Side-chain replacements in a minibinder against an EfeO-type cupredoxin-like protein

The target was an EfeO-type cupredoxin-like domain-containing protein from Alphaproteobacteria: MRHLLIPMALALAAPAAAQDWRMAPEYDVLLSTWNIAPEEIRLKAGTPVRLRIVNNSNRGLSFSAESFFKDAQLRRRDGDLVKGGTIDVPALSTRTVVLVPKAGTYKVRGGNFVHRLLGMNGKIIVE

The starting design was a 64-residue minibinder: QPPNRLRIYTFRVRLDGRDIELRLPVLAPDNRASILRALDSYLLDNFPPDQREEIRRKVREQLQ

Predicted structure:
Amino acid sequence: MRHLLIPMALALAAPAAAQDWRMAPEYDVLLSTWNIAPEEIRLKAGTPVRLRIVNNSNRGLSFSAESFFKDAQLRRRDGDLVKGGTIDVPALSTRTVVLVPKAGTYKVRGGNFVHRLLGMNGKIIVE
Amino acid sequence: QPPNRLRIYTFRVRLDGRDIELRLPVLAPDNRASILRALDSYLLDNFPPDQREEIRRKVREQLQ
């Protein structure tokens, strides 16, 4: 009398990444006119993260990471916040995106038109 | 692992007859030095040069 009641495929029906949008840990990034903090953003590959991008200046700033956002799986409702690989963050405000990052090293650029020419830069390291 | 969150420090300063409130996000781990560095960046972004030193001095006094 032997029962094959363990369809192992059914036990694996919920991918871990999809289940945890609400429980994604927060990661804070601070934009200022001259600087992105931390300068190295370290994330875990395949694990959902809630990126909070805070602008503490009195001008609008951008967070641009085209390859990073292209490779990541963004939460569907956050797609409108990322245009041309860029998140615009108004003065004294915060923008939040939830995503599953892909392994890699990515450049980040920030600032307005003038500051981009002056090299406000960072990187994202996903491992 | 390095912390990846911000804490908000609030300072109230009287400047030229008016009260201003400074809300400083500071990346953890935070101490007196990192708070003052965050203040310097905030002043550069948000205040004209002639007001920065007075505000900085008054915030330093509140940290004592």

All statements about binding here, structures and outcomes alike, come from computed predictions rather than measurements.

The site combined a stretch of target strands with the neighbouring loops. On the strand side, binder Asn4 and Leu6 hydrogen-bonded through their backbones to target Asp28, while Leu6 lay against target Leu30 and Val54. Nearby, binder Pro25 and Leu27 rested on target Leu30 and Pro38, respectively. On the loop side, the binder's first helix set Leu44 against target Trp34, Asp45 against target Thr33, and Asn46 against target residues Asn56 to Asn58. Each trial was made from, and compared with, the best design so far, here called the reference.

Trial 1 changed binder leucine 6 to glutamate and asparagine 46 to leucine, and the variant was predicted to bind far more weakly. It could not be placed reliably on the target. Glutamate would put a charge beside target Asp28 and the hydrophobic Leu30 and Val54, while leucine could not reproduce asparagine's hydrogen bonds to the backbone of target Asn56 and Asn58. Either replacement might have been responsible.

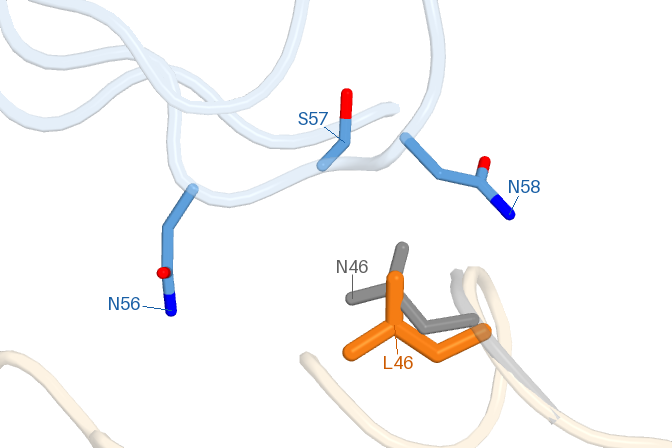
Binder asparagine 46 to leucine, laid onto the reference pose near target Asn56, Ser57 and Asn58, with the old side chain gray, the new one orange and target residues blue. Throughout, dashed lines are the polar contacts of just the one model drawn; only those that persist from model to model count as bonds in the text.

In trial 2, binder asparagine 4 to proline gave a design predicted to bind more tightly. This loop residue kept its contact with target Tyr27 and its main-chain hydrogen bond with Asp28, and now also touched target Pro38. Elsewhere, the backbone of binder Arg23 gained a hydrogen bond to target Asn56. Proline probably helped by stiffening the loop and adding nonpolar surface. This design became the reference.

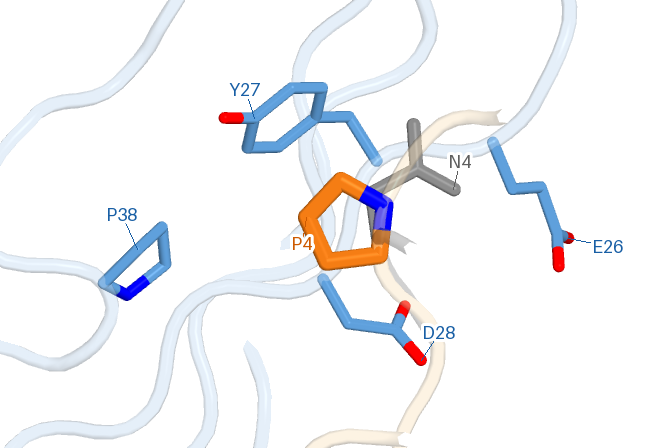
Binder asparagine 4 to proline, with target Glu26, Tyr27, Asp28 and Pro38.

Trial 3, binder glutamate 61 to alanine, left predicted binding about the same. Neither side chain made a lasting contact with the target from this position in the second helix, and the replacement was not kept.

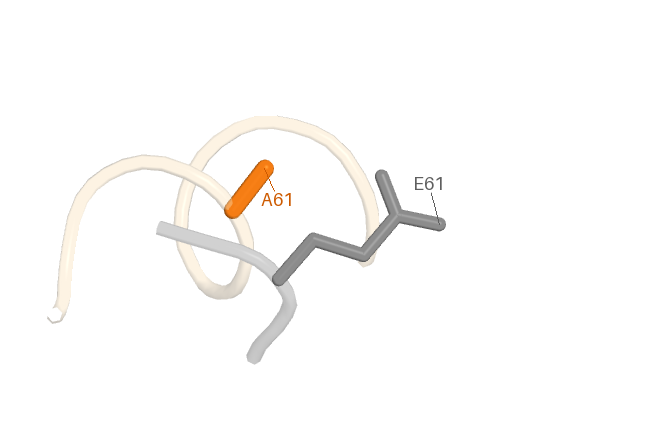
Binder glutamate 61 to alanine, with no target residue close enough to draw.

With binder serine 41 changed to methionine in trial 4, the design was predicted to bind more weakly. Serine, in the first helix, had only grazed target Ser32 and Asn35, whereas methionine reached target Trp34. The new contact did not explain the decline, though it showed that added packing need not improve a design. Serine stayed.

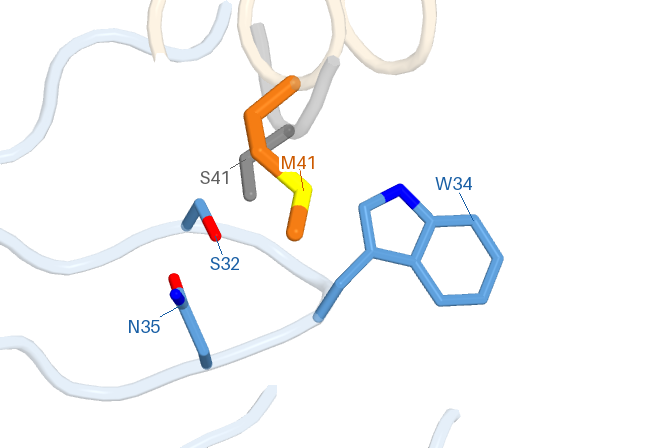
Binder serine 41 to methionine, with target Ser32, Trp34 and Asn35.

Trial 5 combined binder arginine 23 to leucine, leucine 27 to asparagine and asparagine 46 to alanine, and the result was predicted to bind far more weakly. No dependable bound arrangement emerged. Leu27, in the second strand, had covered target Asp28, Ala37 and Pro38, a partly hydrophobic patch that asparagine would probably suit less well. Alanine at 46 removed the amide that bonded to the target's loop. Arg23 had bonded through its backbone, making it a less obvious suspect, but the effects could not be separated.

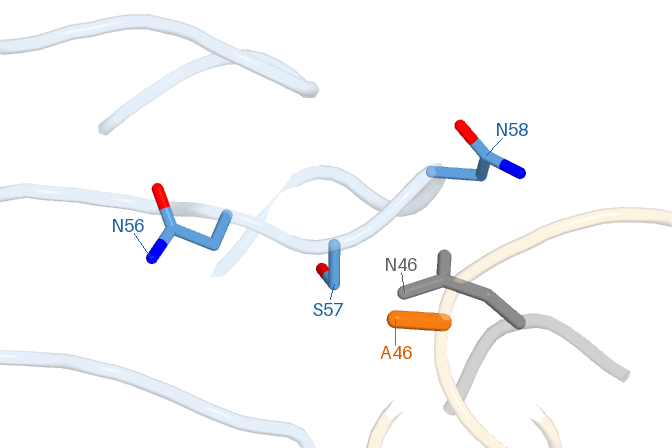
Binder asparagine 46 to alanine, with target Asn56, Ser57 and Asn58.

Trial 6 changed only binder aspartate 45 to asparagine, and this variant too was predicted to bind far more weakly. Aspartate had hydrogen-bonded to both the backbone and the side chain of target Thr33 and leaned on target Ser57. With asparagine, the binder's placement became uncertain. The two residues are nearly the same size, so the likely cause was chemical: an amide lacks the charge and swaps an accepting oxygen for a donor, a poor trade opposite a backbone NH and a hydroxyl.

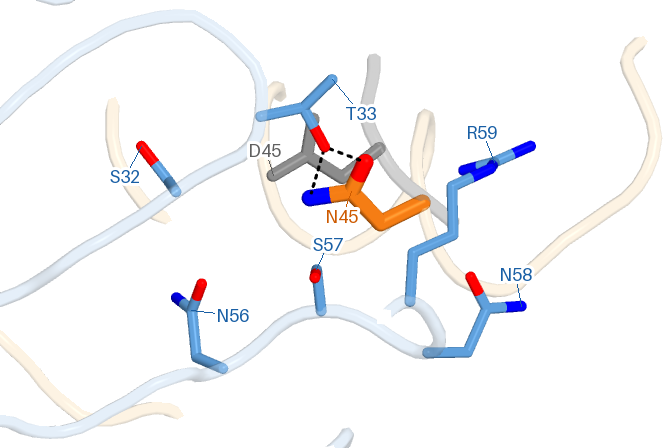
Binder aspartate 45 to asparagine, with target Ser32, Thr33 and Asn56 through Arg59.

In trial 7, binder proline 25 to lysine and leucine 27 to phenylalanine produced a design predicted to bind more tightly. Both sat in the second strand. Lysine kept proline's contact with target Leu30 but not with Asn56. Phenylalanine retained target Asp28, Ala37 and Pro38 and extended to Leu30. The ring may have covered the hydrophobic patch more fully, and removing proline may have eased the strand. Both replacements entered the reference, with neither tested alone.

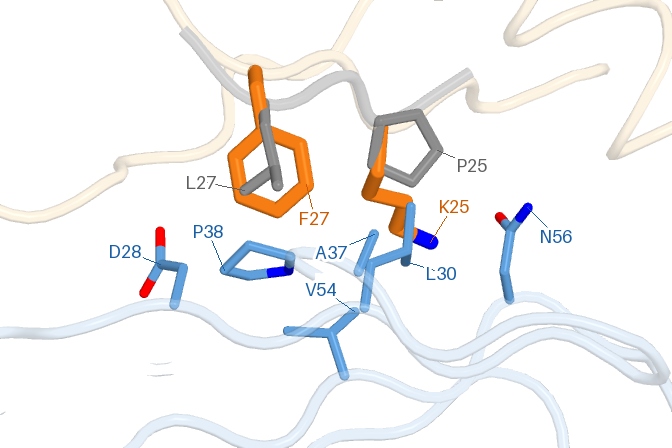
Binder leucine 27 to phenylalanine and proline 25 to lysine, with target Asp28, Leu30, Ala37, Pro38, Val54 and Asn56.

Trial 8 changed binder tyrosine 9 to leucine, glutamate 21 to threonine and alanine 28 to valine, and the design was again predicted to bind more tightly. None of these positions, in the first strand, the second strand and a loop, touched the target steadily before or after. However, binder Ser41 gained hydrogen bonds to target Ser32 and Asn56, while binder Phe27 drew away from target Asp28 and Pro38. This suggested an indirect effect on how the binder was seated. All three replacements were carried forward.

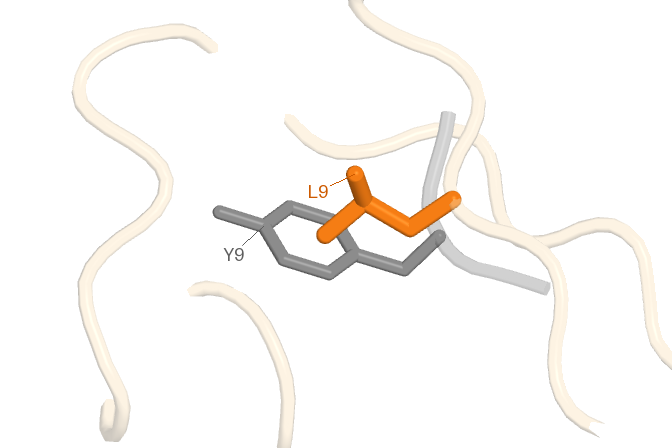
Binder tyrosine 9 to leucine, with no target residue near enough to show.

Binder leucine 63 to isoleucine, in trial 9, made no appreciable difference to predicted binding. The position lay near the end of the chain, where neither isomer engaged the target, and the reference stood.

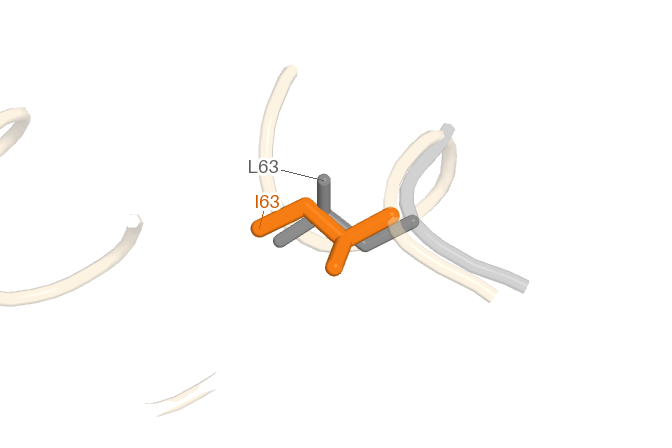
Binder leucine 63 to isoleucine, with no target residue within drawing distance.

Trial 10 paired binder arginine 23 to asparagine with leucine 24 to valine, and predicted binding was essentially unchanged. By this stage Arg23 no longer held its earlier hydrogen bond, and neither strand position had a persistent target contact with the old or new side chain. The pair was not adopted.

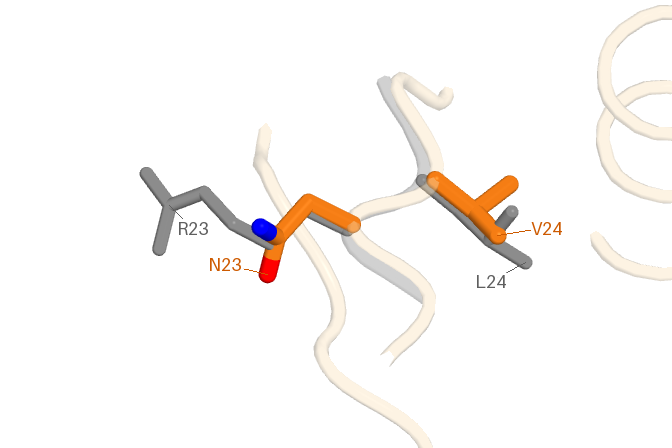
Binder arginine 23 to asparagine and leucine 24 to valine, with no target residue close enough to draw.

Trial 11 changed binder proline 3 to glutamine, arginine 5 to lysine and lysine 25 to arginine, giving a variant predicted to bind far more weakly. Pro3 had rested on target Glu26 and Tyr27, but glutamine kept only Tyr27. Arg5, although close to the like charge of target Arg52, had formed salt bridges with target Glu26 and Asp28, whereas lysine merely brushed Asp28. Arginine at 25 met target Leu30 and Val54, as lysine did in the reference, and binder Ser41 lost its bond to target Asn56. The losses near the binder's N terminus seemed the likeliest cause, since arginine's broad guanidinium can span carboxylates more readily than lysine's amine, but no replacement was isolated.

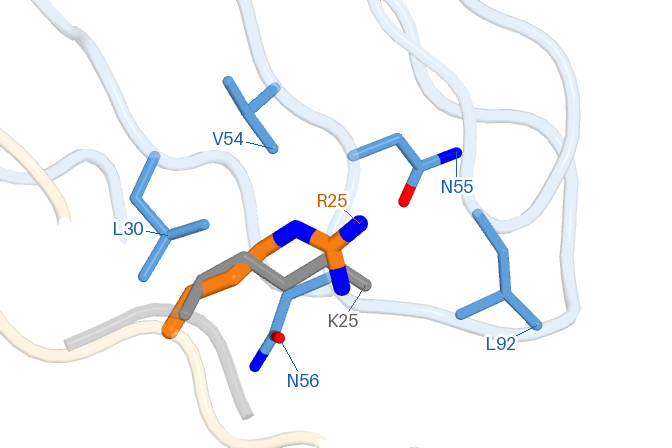
Binder lysine 25 to arginine, with target Leu30, Val54, Asn55, Asn56 and Leu92.

In trial 12, a design carrying binder serine 41 to methionine and arginine 60 to glutamate was predicted to bind more weakly. Methionine gave up serine's hydrogen bonds and only skimmed target Ser32, Asn35 and Asn56. Position 60, in the second helix, had no stable target contact either way. The lost bonds, the charge reversal or both could have contributed.

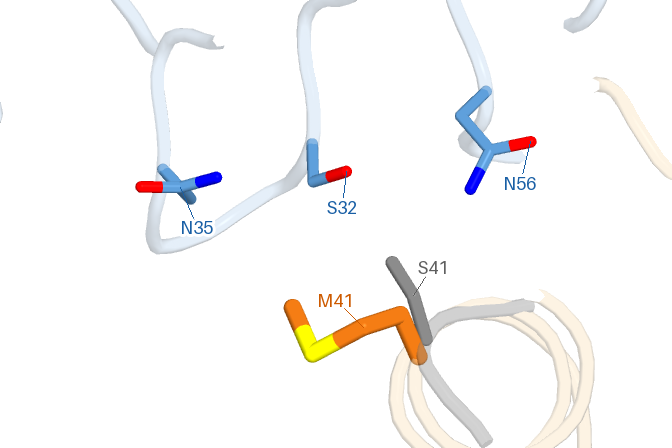
Binder serine 41 to methionine, with target Ser32, Asn35 and Asn56.

Trial 13 tested binder arginine 23 to asparagine alone, and it was predicted to bind about as tightly as the reference. As in trial 10, neither residue held on to the target, and arginine remained.

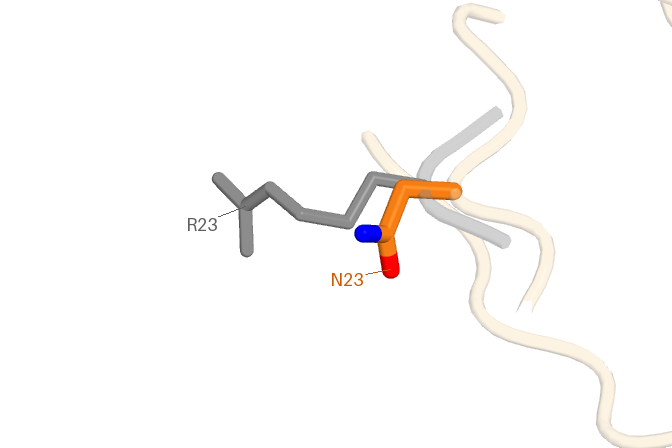
Binder arginine 23 to asparagine, with no target residue near enough to show.

Trial 14 brought together binder arginine 23 to asparagine, leucine 24 to valine and serine 41 to methionine, with little change in predicted binding. The strand positions stayed out of the interface, and methionine again traded the bonds to target Ser32 and Asn56 for glancing contacts. Set beside trial 10, this implied that serine's bonds were dispensable in this background. The reference was retained.

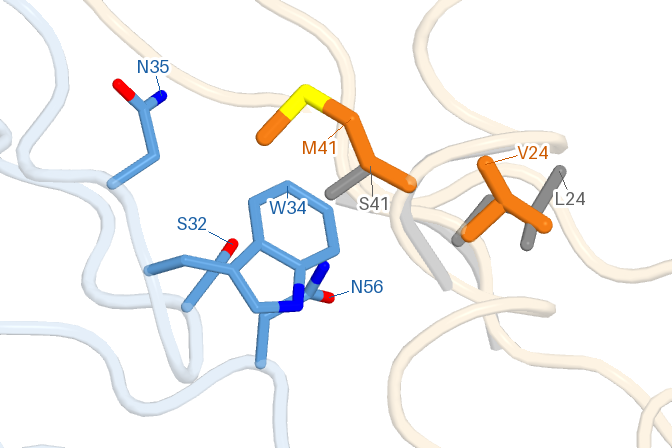
Binder serine 41 to methionine and leucine 24 to valine, with target Ser32, Trp34, Asn35 and Asn56.

After binder proline 4 to tyrosine and phenylalanine 27 to alanine in trial 15, the design was predicted to bind far more weakly. It had no trustworthy position on the target. Pro4 had fitted against target Tyr27 and Pro38 while pairing with the backbone of Asp28, and Phe27 had covered target Leu30 and Ala37. Tyrosine may have crowded the first spot or loosened the loop, and alanine was probably too small for the second.

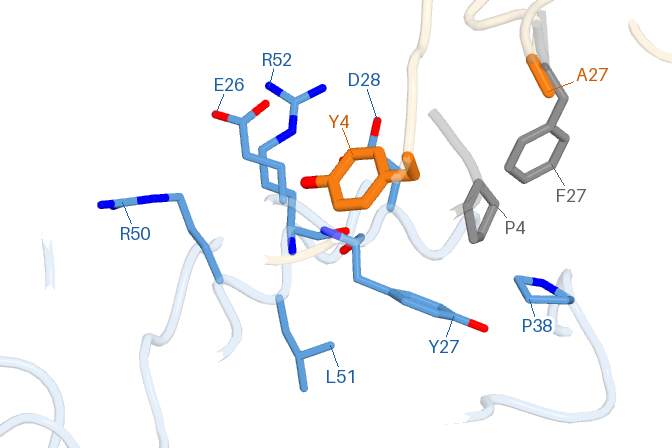
Binder proline 4 to tyrosine and phenylalanine 27 to alanine, laid onto the reference pose, with target residues including Glu26, Tyr27, Asp28, Pro38 and Arg52.

Trial 16 changed binder serine 41 to methionine and arginine 52 to histidine, and predicted binding stayed about level. Binder position 52, in the second helix, had no regular target contact with either residue, and methionine once more lost serine's hydrogen bonds. The contacts did not explain why this pair was tolerated when the pair in trial 12 was not. Neither replacement was kept.

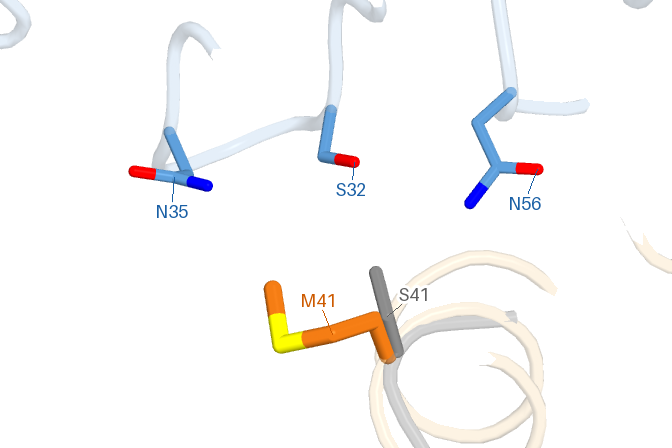
Binder serine 41 to methionine, beside target Ser32, Asn35 and Asn56.

The best design overall was the reference from trial 8, which was predicted to bind far more tightly than the start and had a confidently modelled interface. It carried Pro4, Leu9, Thr21, Lys25, Phe27 and Val28 as its replacements: QPPPRLRILTFRVRLDGRDITLRLKVFVPDNRASILRALDSYLLDNFPPDQREEIRRKVREQLQ

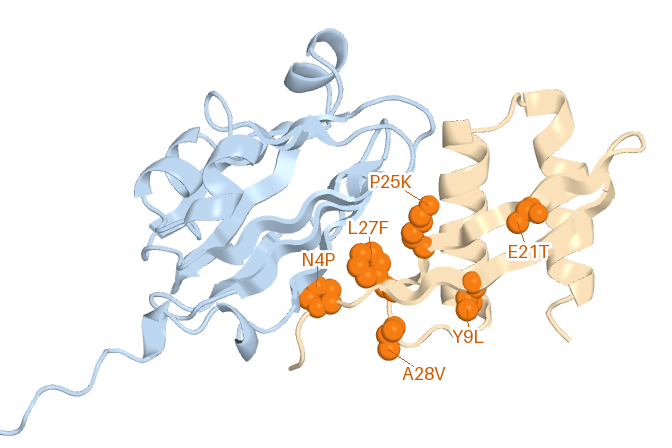
The final complex, with the target pale blue, the binder pale orange and the side chains that differ from the start as orange spheres.

Against the target's strands, the predictions favored backbone hydrogen bonds from binder positions 4 and 6 to target Asp28, with proline at 4. They also favored keeping binder Pro3 and Arg5, the arginine bridging target Glu26 and Asp28. The patch around target Leu30, Ala37 and Val54 appeared to want substantial nonpolar surface, supplied by binder Leu6, Phe27 and presumably the aliphatic stem of Lys25. Apart from Pro4, these preferences were inferred from combined replacements, as was the indirect benefit of binder Leu9, Thr21 and Val28.

Against the target's loops, the predictions favored precise polar partners: aspartate at binder 45 for target Thr33, where even asparagine failed, and probably asparagine at 46 for the backbone of target Asn56 and Asn58. Binder Leu44 covered target Trp34 but was never varied. Serine was the safer choice at 41, since designs with methionine were level at best. The changes to avoid were those that removed the polar groups at 45 and 46, disturbed the N-terminal loop's salt bridges, or put an acid at 6 or a small or polar side chain at 27.